The binder covers a mostly helical surface of a GatB/YqeY domain-containing protein from Lactobacillales. Lysines and arginines are plentiful there, interspersed with exposed methionines, a leucine and a phenylalanine.

Target sequence: MALLDQLNTDMKVAMKAKDKFKLSVIRMLKAAVQNAEINKGSALSEDEEIELLARELKQRKESEAEFRQADGNAIQTVAKKYLG

The binder is an antibody Fv, with a heavy chain (HC) and a light chain (LC).

Starting design: VH: QVQLQQSDAELVKPGASVKISCKASGYTFTKFPMHWAKQKPEQGLEWIGYIDTAIGSAKYNEKFKGKATLTADKSSSTAYMQLNSLTSEDSAVYFCKREIYDHWGQGTTLTVSS VL: DIQMTQSPASLSVSVGETVTITCRASENIEDELAWYQQKQGKSPQLLVYAADVLEDGVPSRFSGSGSGTQYSLKINSLQSEDFGSYYCQHDYKPPDTFGGGTRLEIK

Numbering runs sequentially along each chain rather than following an antibody scheme. Binder residues carry HC or LC, and unprefixed residues belong to the target. None of these binders has been made or assayed, so every structure and binding effect is a prediction.

## Mutant 1

HC T30L with HC F32L leaves predicted affinity about level with the starting design. HC L30 gives up the threonine's contact with F67. In CDR-H1, HC F32 lies against K20, F21 and S24, whereas the smaller leucine keeps only F21. A new hydrogen bond from HC E99 to S24 may compensate. The start remains the running best.

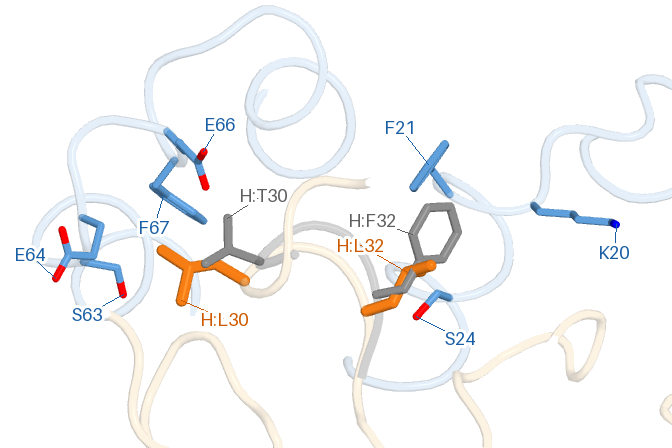
HC F32L and HC T30L near K20, F21, S24 and F67, with old side chains gray, new ones orange and target residues blue. The close-ups each come from a single predicted structure, whose polar contacts are dashed; some don't hold up in repeat predictions, and the text doesn't count them.

## Mutant 2

LC E30N and LC D96Y together are predicted to boost binding. In CDR-L1, LC N30 trades a salt bridge with K12 for hydrogen bonds to K12 and the N8 backbone, while also resting against K12. In CDR-L3, LC Y96 gives up a salt bridge with R27 and only grazes R27 and A31. Even on a basic surface, a well-placed amide may outdo an acid, though neither swap is isolated. This becomes the running best.

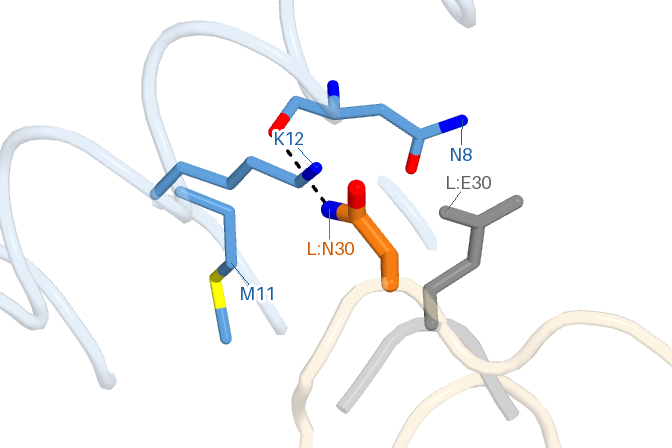
LC E30N beside N8, M11 and K12.

## Mutant 3

With HC D102Y, LC E32R and LC K93R, predicted affinity falls sharply. HC Y102 still meets K20, but without a salt bridge. LC R32 loses M15 and puts a positive charge beside K30, the glutamate's former partner. LC R93 settles against Q34. Lost attraction and added repulsion are the likely costs.

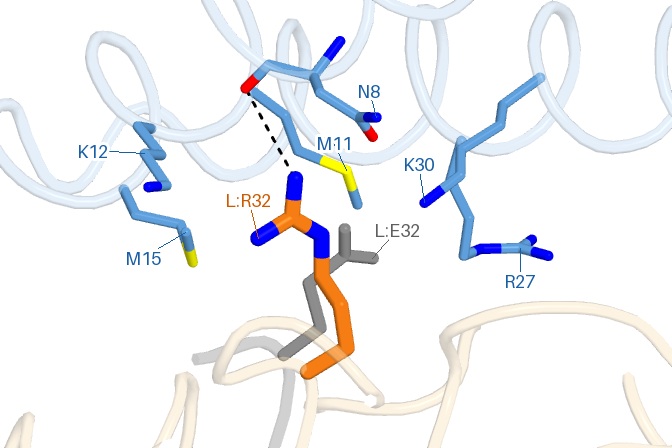
LC E32R near M11, M15 and K30.

## Mutant 4

HC K31R plus LC K93R makes little difference to predicted binding. HC R31 keeps F21 and forms a salt bridge with D71, and LC R93 again reaches Q34, while HC T30 loses F67. This suggests that LC K93R is not the main problem in mutant 3. The running best stays.

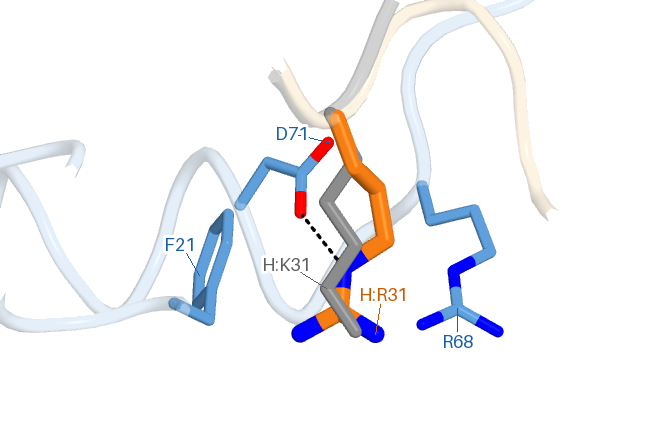
HC K31R near F21, R68 and D71.

## Mutant 5

Predicted affinity holds roughly steady with HC F32Y and HC A54G. The tyrosine ring keeps F21 and S24 but lets go of K20. In CDR-H2, the glycine loses the alanine's backbone hydrogen bond to S63. These losses appear tolerable, but mutant 2 remains the running best.

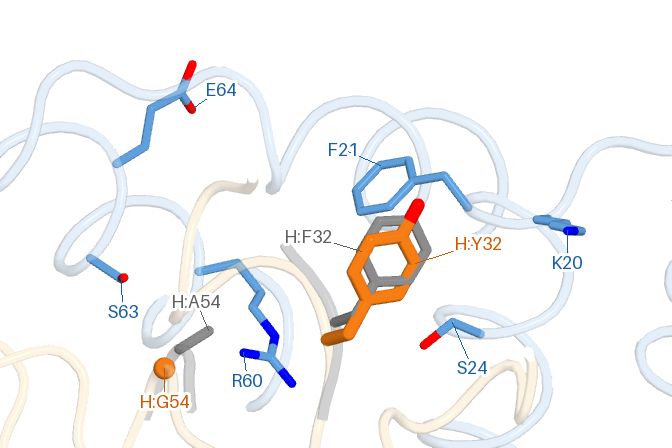
HC F32Y and HC A54G with K20, F21, S24 and S63.

## Mutant 6

HC P33I and HC Y101F are predicted to diminish binding. The isoleucine touches M28, as the proline does. In CDR-H3, HC F101 stays against R27 but lacks the hydroxyl and loses the hydrogen bond. That loss could explain the result, as could removing a proline that stiffens CDR-H1.

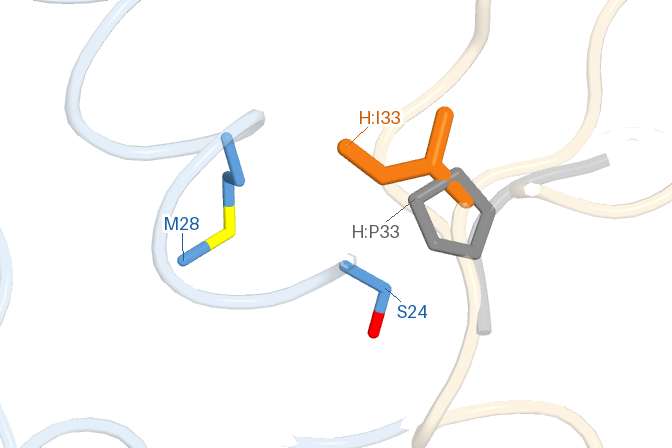
HC P33I beside S24 and M28.

## Mutant 7

Combining HC A54T with LC E32S lowers predicted affinity. HC T54 retains the backbone bond to S63 and adds contact with R60. The short LC S32, however, loses the K30 salt bridge and hardly reaches M11 or M15. As in mutant 3, both the glutamate's charge and its reach may matter.

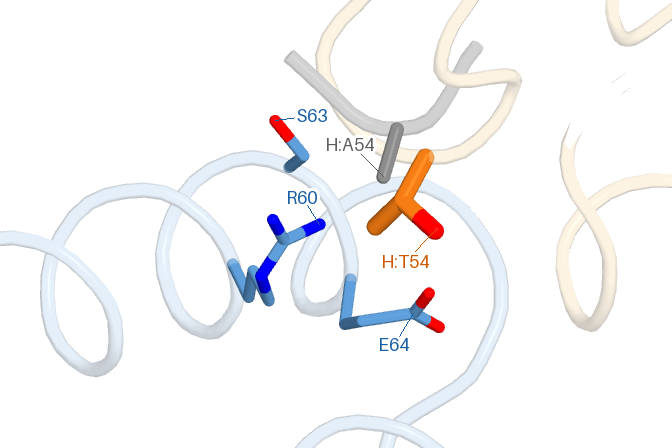
HC A54T near R60, S63 and E64.

## Mutant 8

Predicted affinity rises with HC K31D, HC F32W and HC I100D. HC D31 leaves F21 and D71 for a salt bridge with R68, and the broader HC W32 ring keeps K20, F21 and S24. HC D100 gives up the isoleucine's contacts with L23 and R27 and just brushes K20. HC Y101 now meets K20, while HC D102 loses its salt bridge there. Added negative charge may suit this basic surface, but no single swap can take the credit. All three enter the running best.

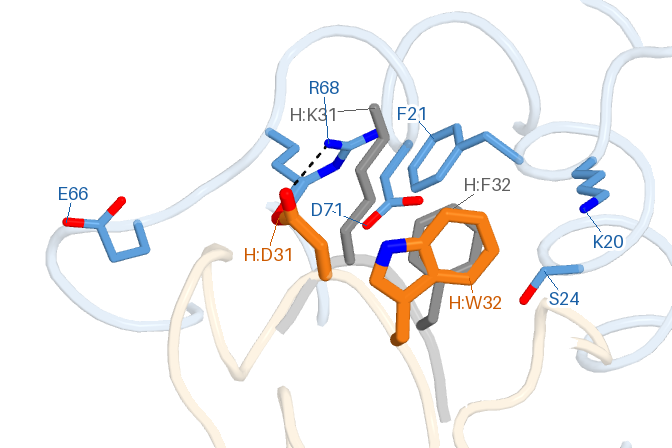
HC F32W and HC K31D with K20, F21, S24, R68 and D71.

## Mutant 9

HC D31E, HC P33R and LC D91S are predicted to diminish binding. HC E31 pairs with K20 instead of R68. HC R33 leaves M28 and brings a like charge near R27, just as LC S91 gives up a salt bridge to that arginine. The binder shifts, and HC W32 loses F21 and S24. Poorer charge matching around R27 is a plausible cause.

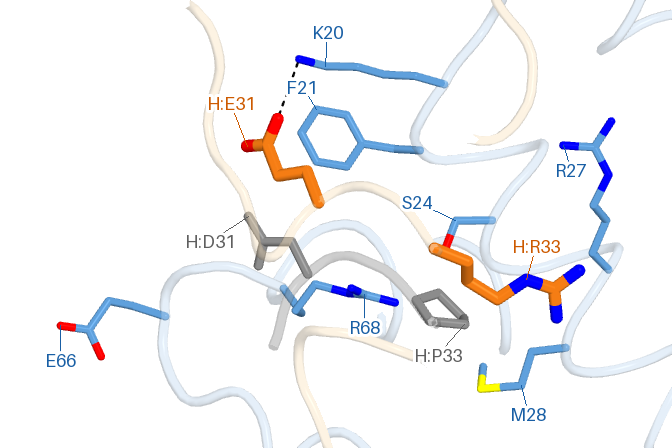
HC D31E and HC P33R near K20, R27, M28 and R68.

## Mutant 10

For LC N30G with LC V53R, predicted affinity falls steeply. Glycine loses the asparagine's hold on N8 and K12, and neighbouring LC D31 loses its K12 salt bridge. In CDR-L2, LC R53 keeps K18, adds K16 and hydrogen-bonds to the M15 backbone. Those gains seem insufficient, perhaps because they put a positive charge beside two lysines.

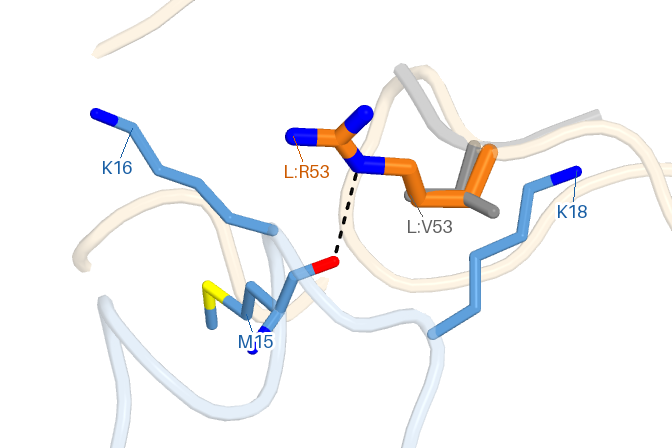
LC V53R beside M15, K16 and K18.

## Mutant 11

HC T30L paired with HC K59G is predicted to boost binding. HC position 30 goes from skimming E66 to skimming S63, and the glycine drops the lysine's faint contact with N35. Elsewhere, HC Y50 gains contact with M28. Removing the lysine may make room or reduce repulsion, but the swapped residues' own contacts explain little. Both swaps join the running best.

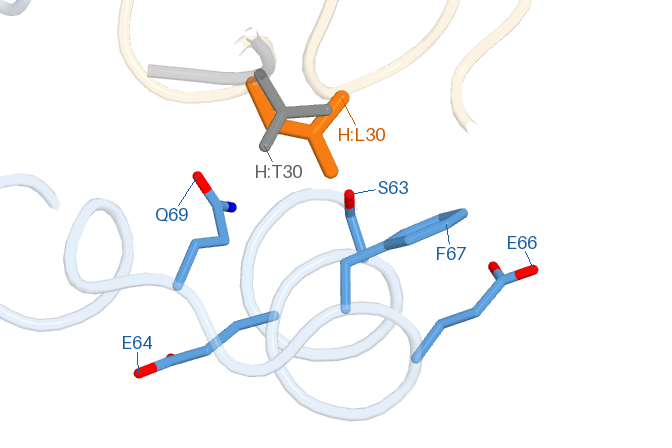
HC T30L near S63, E66 and F67.

## Mutant 12

A large fall in predicted affinity follows HC D31E, HC Y101V and LC Y49N. In this running best, HC D31 lies against F21, and the glutamate does the same. HC V101 loses both the K20 contact and the R27 hydrogen bond. In the framework, LC N49 loses K20 and scarcely reaches L23. The tyrosine rings probably cover nonpolar surface, including the K20 stem, that smaller residues cannot.

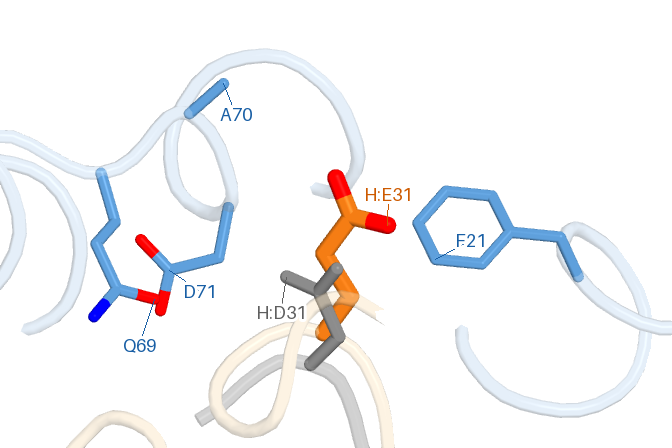
HC D31E near F21 and D71.

## Mutant 13

LC Y49V and LC V53F are predicted to diminish binding. LC V49 keeps K20 but loses L23, while LC F53 extends beyond K18 to D19 and K20. The binder moves, losing the contacts of HC Y50 with M28 and HC A54 with S63. A ring at LC position 53 apparently cannot stand in for the one at LC position 49.

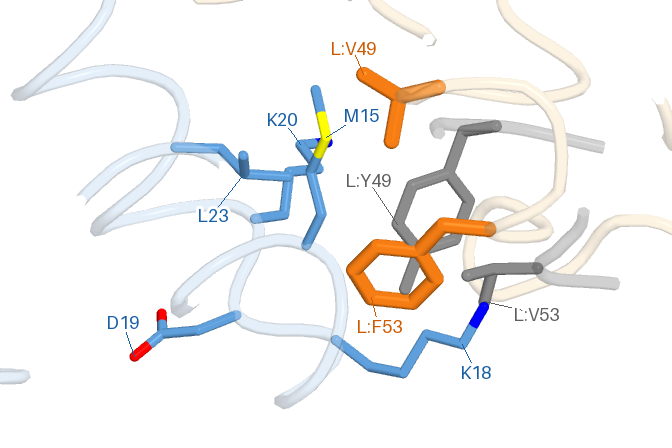
LC V53F and LC Y49V with K18, D19, K20 and L23.

## Mutant 14

Predicted affinity falls with HC D31S, HC Y50D and LC Y49F. HC S31 only grazes F21, and HC D50 loses M28. LC F49 preserves K20 and L23 and adds K18, so the HC swaps are the likelier cause. An aspartate is a poor substitute for a ring against methionine.

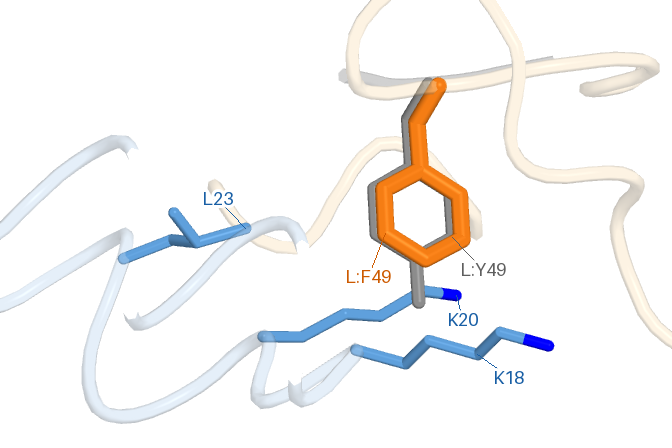
LC Y49F beside K18, K20 and L23.

## Mutant 15

LC D91R with LC Y96H is predicted to diminish binding severely. Both CDR-L3 positions face R27. LC R91 replaces a salt bridge with a like charge, and LC H96 largely loses the contact that the tyrosine makes in the running best. HC E99 also stops lying against R27. Repulsion probably disrupts this whole cluster.

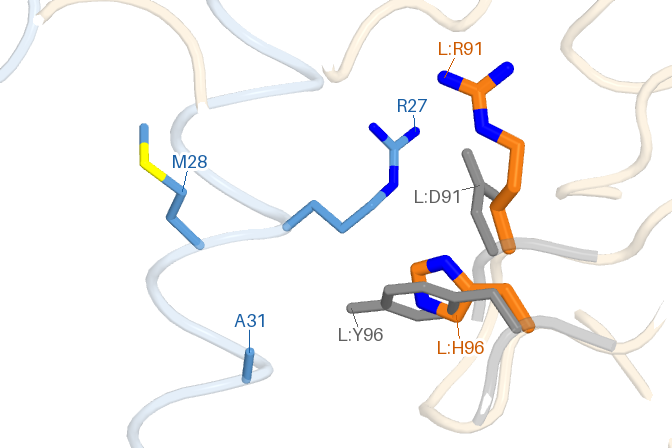
LC D91R and LC Y96H near R27, M28 and A31.

## Mutant 16

With HC D102Y, LC N30F and LC Y96Q, predicted affinity plunges. The swaps remove an acid near K20, the amide that bonds to N8, and a ring against R27. The binder cannot be placed reliably on the target, so there are no new contacts to explain the fall.

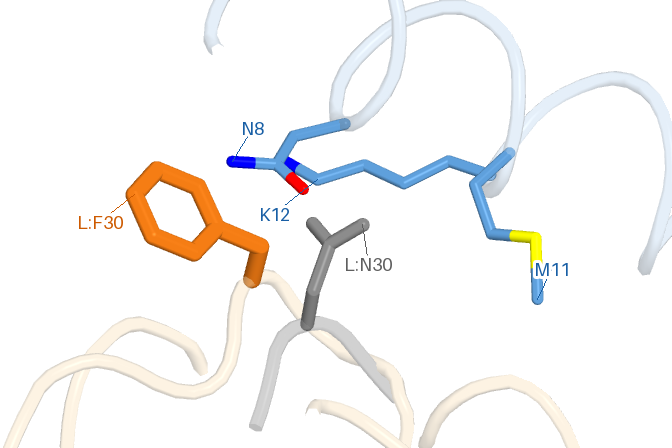
LC N30F with N8, M11 and K12.

## Mutant 17

HC P33Q and LC D91N are predicted to diminish binding greatly. The new residues still touch M28 and R27, respectively, but neutral LC N91 cannot form the salt bridge. HC D100 and HC Y101 also lose K20. Serine, arginine and asparagine at LC position 91 all accompany a fall, which points to the charge, although each comes with other swaps.

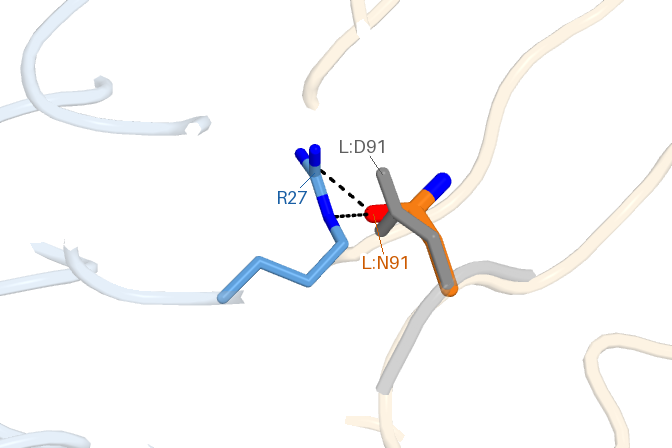
LC D91N beside R27.

## Mutant 18

Predicted affinity falls markedly with HC W32F, LC N30E and LC D31E. The first two restore starting residues. HC F32 keeps only F21, and LC E30 regains its K12 salt bridge but loses the N8 bond. LC E31 also pairs with K12, yet no longer lies against it or M15. An extra salt bridge apparently does not make up for the lost fit.

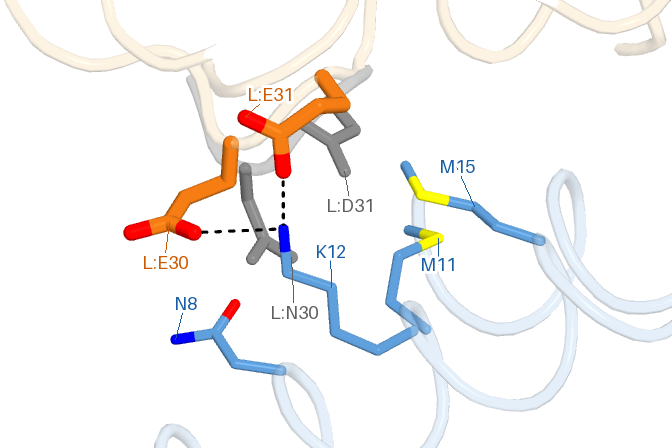
LC N30E and LC D31E near N8, K12 and M15.

## What the predictions favor

The best design overall is mutant 11. It carries HC T30L, HC K31D, HC F32W, HC K59G, HC I100D, LC E30N and LC D96Y. Its predicted affinity is far above the starting design's, and its modelled interface is of moderate confidence.

Final design: VH: QVQLQQSDAELVKPGASVKISCKASGYTFLDWPMHWAKQKPEQGLEWIGYIDTAIGSAGYNEKFKGKATLTADKSSSTAYMQLNSLTSEDSAVYFCKREDYDHWGQGTTLTVSS VL: DIQMTQSPASLSVSVGETVTITCRASENINDELAWYQQKQGKSPQLLVYAADVLEDGVPSRFSGSGSGTQYSLKINSLQSEDFGSYYCQHDYKPPYTFGGGTRLEIK

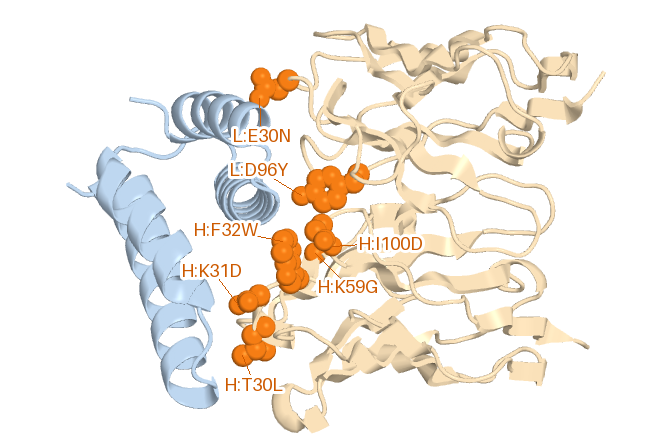
The final complex, with the target pale blue, the binder pale orange and side chains that differ from the start as orange spheres.

Because swaps come in groups, the preferences at individual positions are inferences. The predictions favor acids facing the target's basic residues: LC D91 and HC E99 at R27, LC E32 at K30, and LC D31 at K12. LC E55 with K20 and HC D52 with R60 fit the pattern, though neither is varied. At LC position 30, they favor an amide that can bond to the N8 backbone.

They also favor aromatic rings over exposed nonpolar surface and long side chains: HC W32 across K20, F21 and S24, LC Y49 on K20 and L23, HC Y50 on M28, and HC Y101 and LC Y96 at R27. Proline is the safest choice at HC position 33.

The changes to avoid are placing positive charges beside R27 or K30, neutralizing the acids that pair with them, and shrinking the interface tyrosines.